# An antibody Fv against adenylyl-sulfate kinase

An arginine on a helical face of adenylyl-sulfate kinase from a Cytophagales bacterium sits at the heart of this site, held by two glutamates of the starting antibody Fv. Two tryptophans and several acidic side chains share that face of the target. All structures and binding effects here are computed predictions, and none has been measured.

Target sequence: MILWIAGQSKSGKTTLAKEFIKRIPDAVHLDGDRMRDTINKDLGLSQSDREENCWRIARLASELESQGKDVIVSVIAPYRELRWDIKRTIDCNFIILQGGMEHPDYPFEYDECACHSSSRNCAN

Starting Fv: VH: QVQLQQSGAELMKPGASVKISCKATGYTSHNYLIEWVKQRPGHGLEWIGEINLKSKKINYNEKFKGKATFTADTSSNTAYMQLSSLTSEDSAVYYCARTNIYSYPFIMYWGQGTSVTVSS VL: DIKMTQSPSSMYASLGERVTITCKASQDLRYRVSWFQQKPGKSPKTLIYRTSSLQDGVPSRFSGSGSGQDYSLTISSLEYEDMGIYYCLQDESYPFTFGSGTKLEIK

The two are predicted to dock like this:
Amino acid sequence: MILWIAGQSKSGKTTLAKEFIKRIPDAVHLDGDRMRDTINKDLGLSQSDREENCWRIARLASELESQGKDVIVSVIAPYRELRWDIKRTIDCNFIILQGGMEHPDYPFEYDECACHSSSRNCAN
Amino acid sequence: QVQLQQSGAELMKPGASVKISCKATGYTSHNYLIEWVKQRPGHGLEWIGEINLKSKKINYNEKFKGKATFTADTSSNTAYMQLSSLTSEDSAVYYCARTNIYSYPFIMYWGQGTSVTVSS
Amino acid sequence: DIKMTQSPSSMYASLGERVTITCKASQDLRYRVSWFQQKPGKSPKTLIYRTSSLQDGVPSRFSGSGSGQDYSLTISSLEYEDMGIYYCLQDESYPFTFGSGTKLEIK
């Protein structure tokens, strides 16, 4: 199982991820800030770099799950299109947190519709 | 590099069923989406639906519900499409295609096609 | 379903000409358009994804553009090997839908 906790900076993503890890102690936690400090050090803050950061983490989560791990991701993932594409390709579950601090260059796009299976505006 | 190998051509009678296979070879870990496409002479390309090879989640084009059934064997990296209750309208070339997931997904790789001919 | 109106349905062009093929959608596609080339007896080949991104190995004379409901594929200088049928595809929403195709022939 892959669980992706998304939301603006300081919305409580890492805090919620740690609560899930207490209940699933063998789960692997992929934290956005930690990934940017390590395997994603080469990436900046442009939209293309933010998309690449999320795709690298999604691919890593999928590999860990194929090896029998539960994976908890705490990454902003601000774009609706991106979340829909990730969910469709690796079949993860999103939890989208409200609140936090909006960055002017990549404002968070909340899901806007009552989802039906054909709409790419709905990641859940 | 990913290659998609489809099963061979089929000559079928009306009312029968046929099962088409699509096996991926090459480096395909984390490329789980398979698209199925129909091409009849003079009718262009028509999306039948998709299957995620890992989750087995399926999205059918409503037009093909009841006609097409998708299955998969994740361990062999093989997708299958079964066509039931064949009629002459089902005579076509059927393609499988795989979506690239190294960036946002798009159809990148195509199989060679499987010709199905329904006689009479 | 999103309707994809592709035009022209067929065309003749001379070597070296600039060729433009269009797809008009019944709703905003948010750049989710791909273009494919199909030669006789062959499977389709992806040329362009997400409106304007060129697939690896596709000659730079191919380009894509558009926004909203209106998208186009351009061949800047037609070559003999470019003859075939061209299709657009939207992947904005299920069911994914193709344009009806454009047959391109050299006169």

Binder residues are marked VH or VL and numbered sequentially along each chain, without an antibody numbering scheme.

The arginine is target R88, and its salt-bridge partners are VH E35 and E50. VL Y94 and F96 rest against target W84, while VL R32 and R50 between them pair with target E51, E81 and D85. Each trial mutates the baseline, meaning the best design so far.

## Trial 1: VH Y104->K + VL R32->L + VL F96->Q

Predicted affinity is much lower. In the baseline, VL R32 bridges to target E81 and D85, VL F96 lies against target W84 and R88, and VH Y104 only grazes the surface. The variant cannot be placed reliably. Putting leucine beside two acids and replacing an interface ring with an amide are both plausible costs.

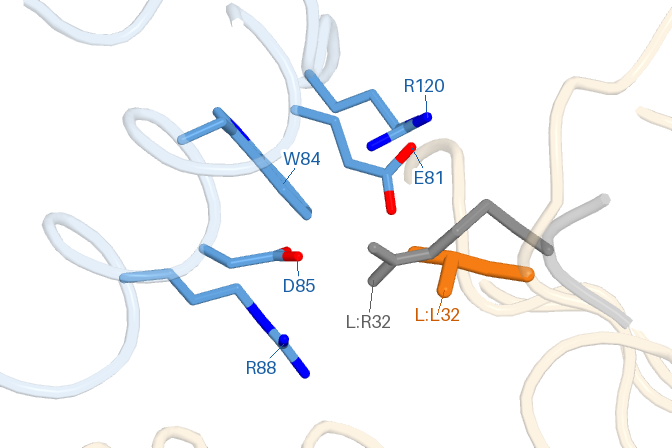
VL R32->L is overlaid on the baseline pose near target E81, D85 and R88, with the old side chain gray, the new one orange and target residues blue. In every panel, a dashed line is a polar contact in that particular model; the discussion ignores those that don't recur across predictions.

## Trial 2: VH S103->D + VL R32->H + VL E92->D

This combination gives a large predicted loss. Of the three original residues, only VL R32 makes firm contacts, through its salt bridges. Histidine is shorter and mostly neutral, and VH D103 adds negative charge facing an acid-rich site. With no dependable pose, the cause remains unresolved.

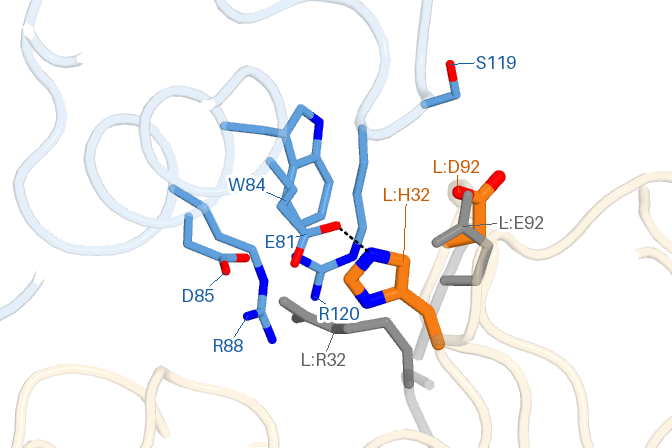
VL R32->H + VL E92->D are shown with target E81, D85, S119 and R120.

## Trial 3: VH L33->R + VL R30->Q + VL F96->N

The variant is expected to be a much weaker binder. VH L33 and VL F96 both touch target R88 in the baseline, and VL R30 sits near the like-charged target R80. The new contacts are uncertain. Any relief of repulsion at R80 may be outweighed by losing hydrophobic cover on R88 and placing another arginine beside it.

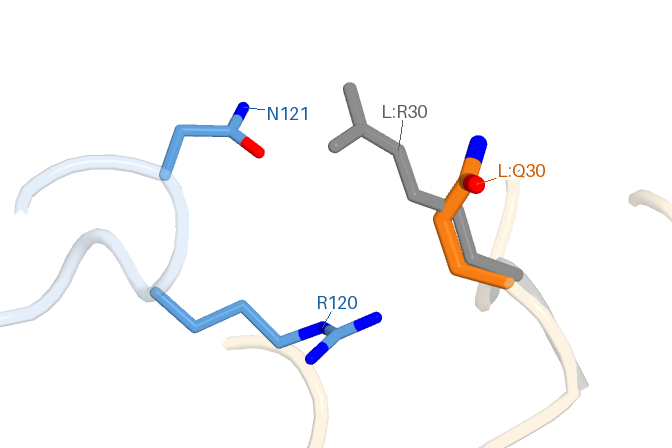
VL R30->Q is overlaid on the baseline pose beside target R120 and N121.

## Trial 4: VH Y32->F + VL Y94->R

These mutations are expected to hurt. VH Y32 has only marginal contact, whereas VL Y94 in CDR-L3 leans on target W84 and hydrogen-bonds to target R88. No trustworthy pose emerges, but an arginine here would give up aromatic packing and could repel R88.

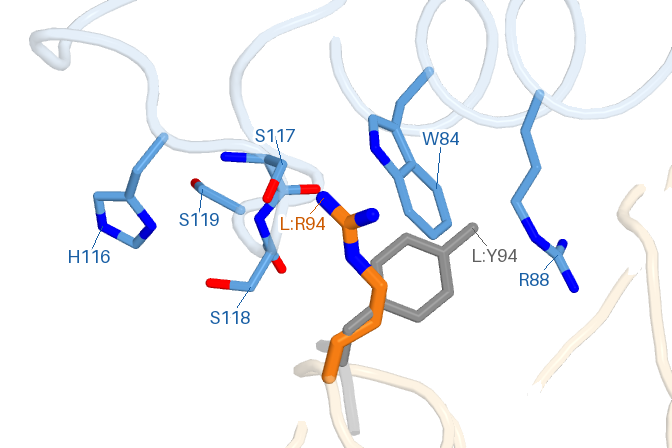
VL Y94->R is overlaid on the baseline pose near target W84, R88 and S118.

## Trial 5: VH L33->P + VH Y102->F

The pair is predicted to be very damaging. VH L33 covers target R88 and T89, and VH Y102 hydrogen-bonds through its backbone to target R59. The variant's placement is unresolved. Phenylalanine could keep a backbone bond, so suspicion falls on proline, which has less reach and may distort CDR-H1.

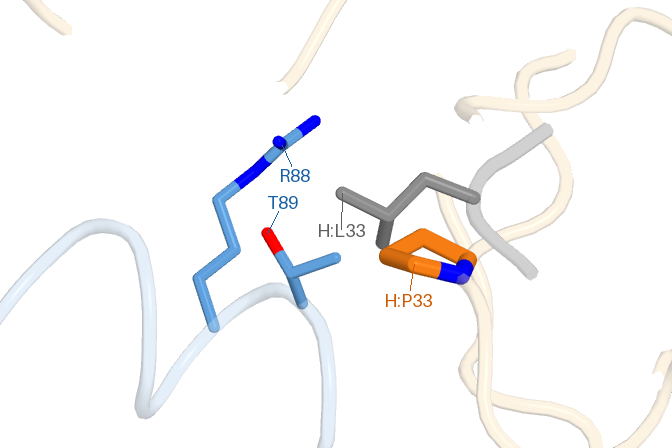
VH L33->P is shown beside target R88 and T89.

## Trial 6: VH P105->F + VL D91->Y + VL F96->Y

Predicted affinity falls sharply. VH P105 in CDR-H3 fits against target W55, D85 and T89, while VL F96 meets target W84 and R88 and VL D91 brushes W84. All three replacements are larger, so crowding is plausible, although there is no reliable pose to confirm it.

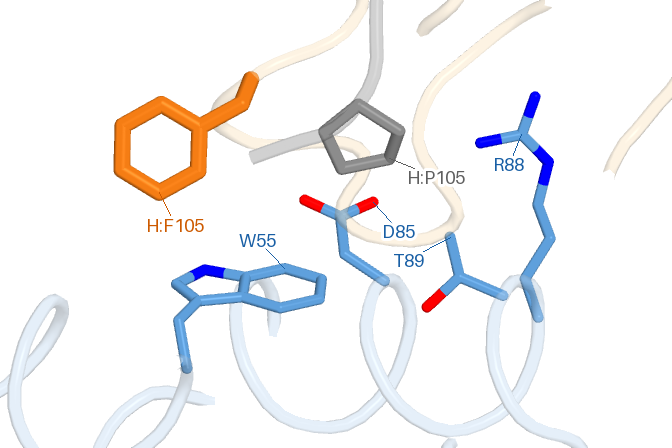
VH P105->F is overlaid on the baseline pose among target W55, D85, R88 and T89.

## Trial 7: VH H30->T + VH Y104->G

The mutations are predicted to be tolerated, with affinity about unchanged. VH H30 touches target S62 and hydrogen-bonds to target E63, whereas threonine only skims the surface. VH position 104 stays marginal as glycine, and VH P105 gains contact with target R88. Neither original side chain seems essential. The starting Fv remains the baseline.

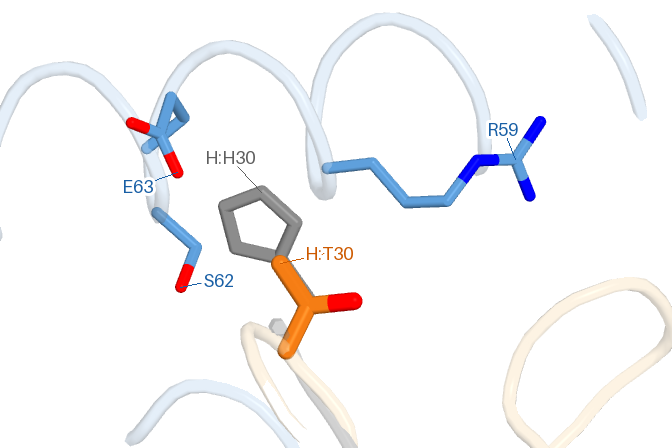
VH H30->T is shown with target R59, S62 and E63.

## Trial 8: VL R32->H + VL Y94->F

Predicted affinity is higher, and this variant becomes the baseline. VL H32 trades the arginine's salt bridges for hydrogen bonds to target E81 and R120, and removes a positive charge near target R88. VL F94 loses the hydrogen bond to R88 but stays on target W84, adding packing and a backbone hydrogen bond with target S118.

Elsewhere, VH Y104 and P105 engage target R120, and VH H30 loses its bond to target E63. Less repulsion and more contact with the target's C-terminal stretch may explain the gain, which cannot be assigned to either mutation alone.

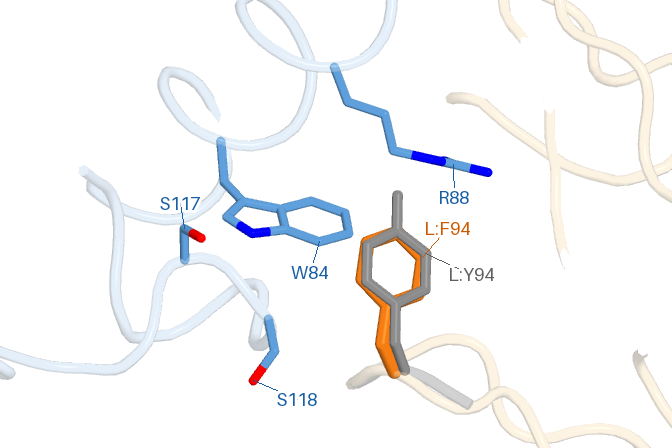
VL Y94->F is shown with target W84, R88, S117 and S118.

## Trial 9: VH E35->Y + VH N52->E + VH S103->L

A large predicted loss follows. In the baseline, VH E35 pairs with target R88, VH N52 hydrogen-bonds to the backbone of target T89, and VH S103 is peripheral. The new geometry is uncertain. Tyrosine cannot keep the salt bridge and glutamate lacks asparagine's hydrogen-bond donor, so either could weaken this anchor.

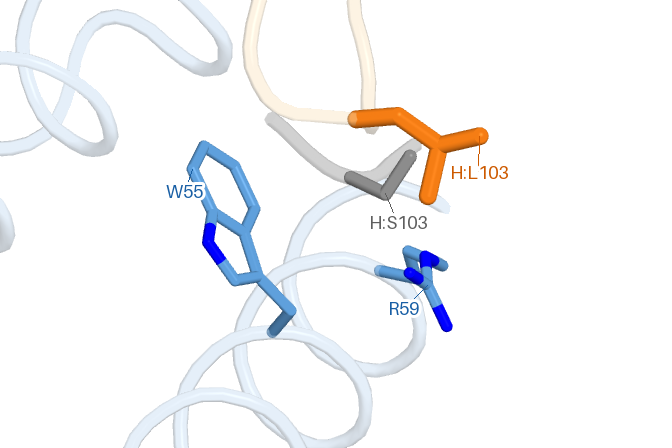
VH S103->L is shown near target W55 and R59.

## Trial 10: VH Y102->L + VH S103->Y

This variant is expected to be a weaker binder. VH L102 keeps the backbone bond to target R59 but loses the tyrosine's packing there. VH Y103 gains a backbone bond to target W55, which serine only brushed. Position 102 may prefer a ring, or 103 a small residue, and the trial cannot separate the two.

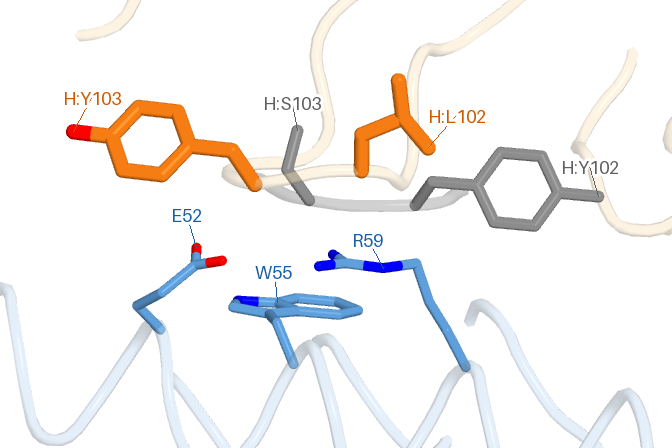
VH Y102->L + VH S103->Y are shown with target E52, W55 and R59.

## Trial 11: VH L53->M + VL H32->R + VL E92->F

Together these give a predicted gain, and all three enter the baseline. VL F92 gives up glutamate's hydrogen bond to target S119, keeps a backbone bond to target R120 and settles against target E81. The restored VL R32 bridges to target D85, though it lies near target R88 and R120. VH position 53 has no steady contact before or after.

VL R30 gains packing on target E81 and a salt bridge to target E109 while nearing target R80, and CDR-H3 lets go of R120. Replacing an acid with a ring beside the acidic E81 plausibly contributes.

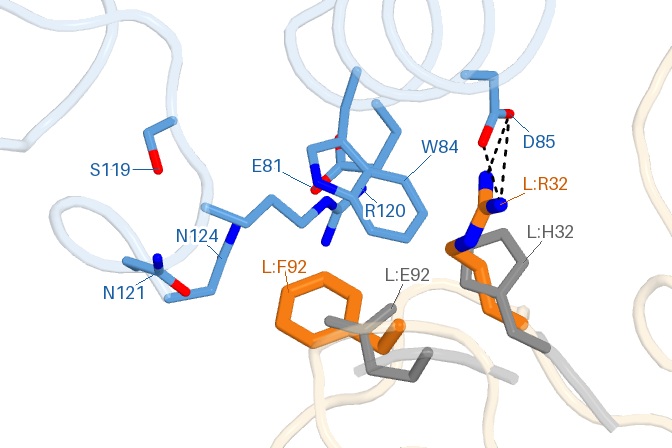
VL E92->F + VL H32->R are shown with target E81, D85, S119 and R120.

## Trial 12: VH Y102->R + VH Y104->N + VL D91->Y

This set is expected to hurt badly. VH R102 loses both the packing and the backbone bond at target R59, perhaps through charge repulsion, and VH position 104 remains marginal. VL Y91 gains a backbone bond to target R120. Salt bridges form with target E63 and E81, but those from VL R30 to target E109 and VL R50 to target E51 disappear.

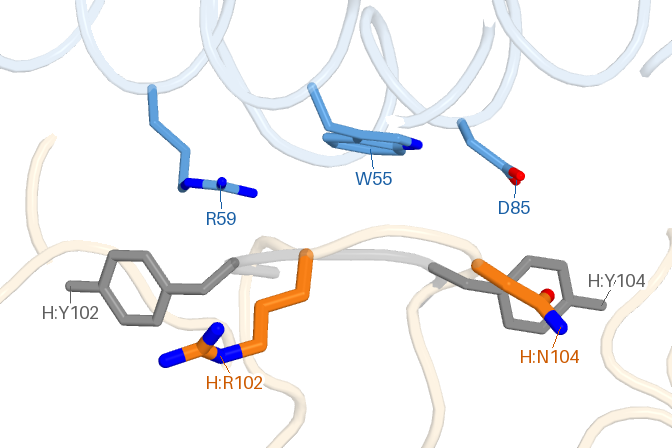
VH Y102->R + VH Y104->N are shown with target W55, R59 and D85.

## Trial 13: VL R30->K + VL F94->V

Predicted affinity is far lower. VL K30 keeps the salt bridges to target E81 and E109 but no longer lies against E81. VL V94 still touches target W84. Valine probably covers the tryptophan less fully than a ring does, yet these modest contact changes do not explain so large a loss.

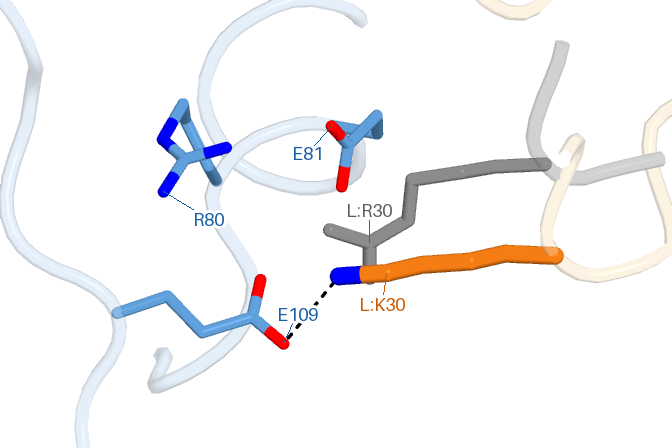
VL R30->K is shown with target R80, E81 and E109.

## Trial 14: VH S103->T + VH Y104->G

The predicted effect is neutral, and the baseline stands. Both CDR-H3 positions have little or no target contact before and after. Nearby, VH N52 and I101 gain contacts while VH E50 and P105 lose some packing. As in trial 7, the VH Y104 ring appears dispensable.

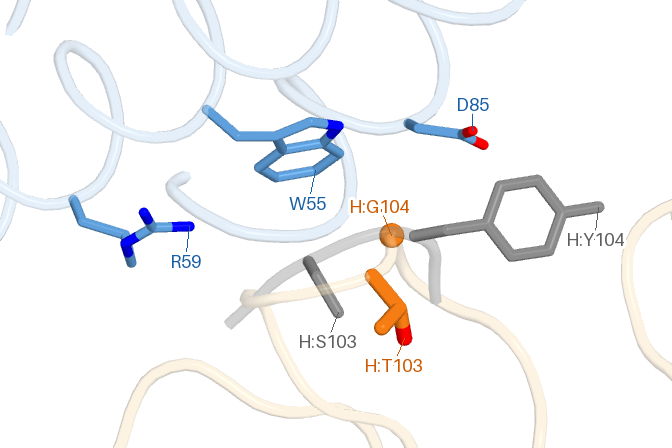
VH S103->T + VH Y104->G are shown with target W55, R59 and D85.

## Trial 15: VH I101->L + VH S103->T + VL F92->Y

The combination is predicted to be strongly damaging. VH L101 touches target T89 as isoleucine does, and VH T103 stays peripheral. VL Y92 remains on target E81 but loses the backbone bond to target R120, while VH Y104 gains a bond to target E51. VH T103 is tolerated in trial 14, which points toward the other two mutations, though the contacts offer no clear cause.

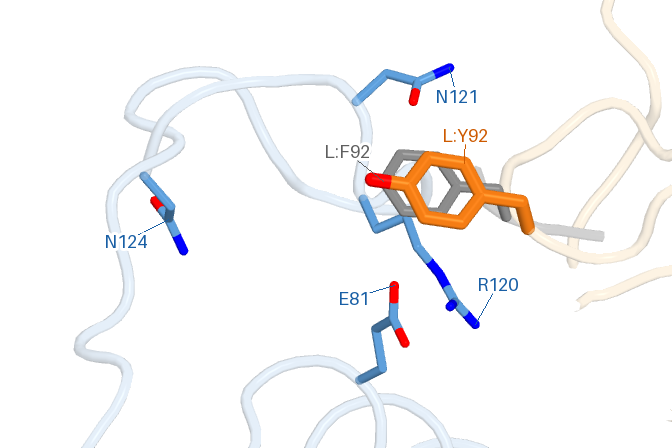
VL F92->Y is shown with target E81, R120, N121 and N124.

## Trial 16: VH N31->L + VH Y102->F

The pair is predicted to be advantageous and is carried forward. VH L31 in CDR-H1 rests against target S62, which asparagine scarcely reached. VH F102 keeps the backbone bond to target R59, though not the packing.

VH N52 adds a bond to the backbone of target R88 and VL R32 meets target W84, while some VH packing on target R88 and T89 is lost. Leucine's added contact may help, but its share is not isolated.

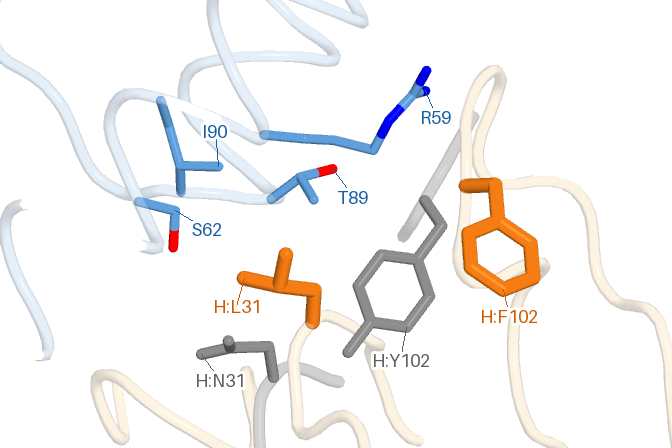
VH N31->L + VH Y102->F are shown with target R59, S62, T89 and I90.

## The final design

The trial 16 variant is the best overall, with a confidently modelled interface and much higher predicted affinity than the starting Fv. Its net mutations are VH N31->L + VH L53->M + VH Y102->F + VL E92->F + VL Y94->F.

Final Fv: VH: QVQLQQSGAELMKPGASVKISCKATGYTSHLYLIEWVKQRPGHGLEWIGEINMKSKKINYNEKFKGKATFTADTSSNTAYMQLSSLTSEDSAVYYCARTNIFSYPFIMYWGQGTSVTVSS VL: DIKMTQSPSSMYASLGERVTITCKASQDLRYRVSWFQQKPGKSPKTLIYRTSSLQDGVPSRFSGSGSGQDYSLTISSLEYEDMGIYYCLQDFSFPFTFGSGTKLEIK

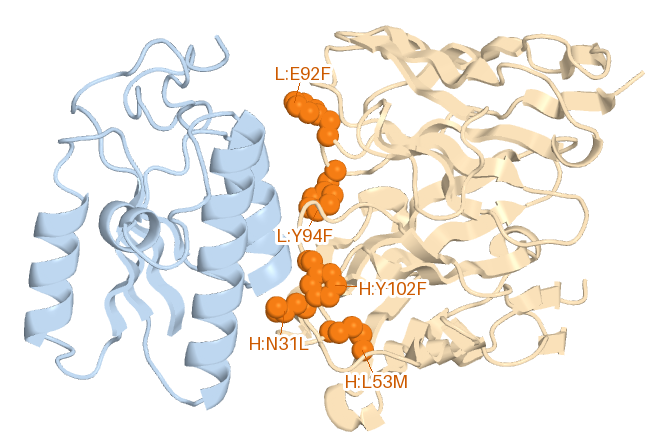
The final complex is shown with the target pale blue, the binder pale orange and side chains that differ from the start as orange spheres.

## What this target wants from a binder

The predictions favor an acidic clamp on target R88, made by VH E35 and E50, with hydrophobic VH L33 alongside and the VH N52 amide bonding to the target backbone. They favor phenylalanines at VL 94 and 96 against target W84, and at VL 92 against target E81. Arginines at VL 30, 32 and 50 complement target E81, E109, D85 and E51, although histidine at VL 32 also appears in one predicted gain.

Around target W55, R59 and S62, the favored arrangement is a compact VH P105, an aromatic VH 102 whose backbone reaches R59, and leucine at VH 31. VH 30 and 104 appear to allow smaller residues.

Because every trial combines mutations, preferences at single positions remain inferences. With that limit, the predictions argue against disturbing the residues around target R88, adding positive charge beside target R59, removing the rings on target W84, or adding bulk at VH 105 and VL 91. Even conservative swaps at VL 30, VL 92 and VH 101 accompany large predicted losses, so similar chemistry alone does not make a replacement safe.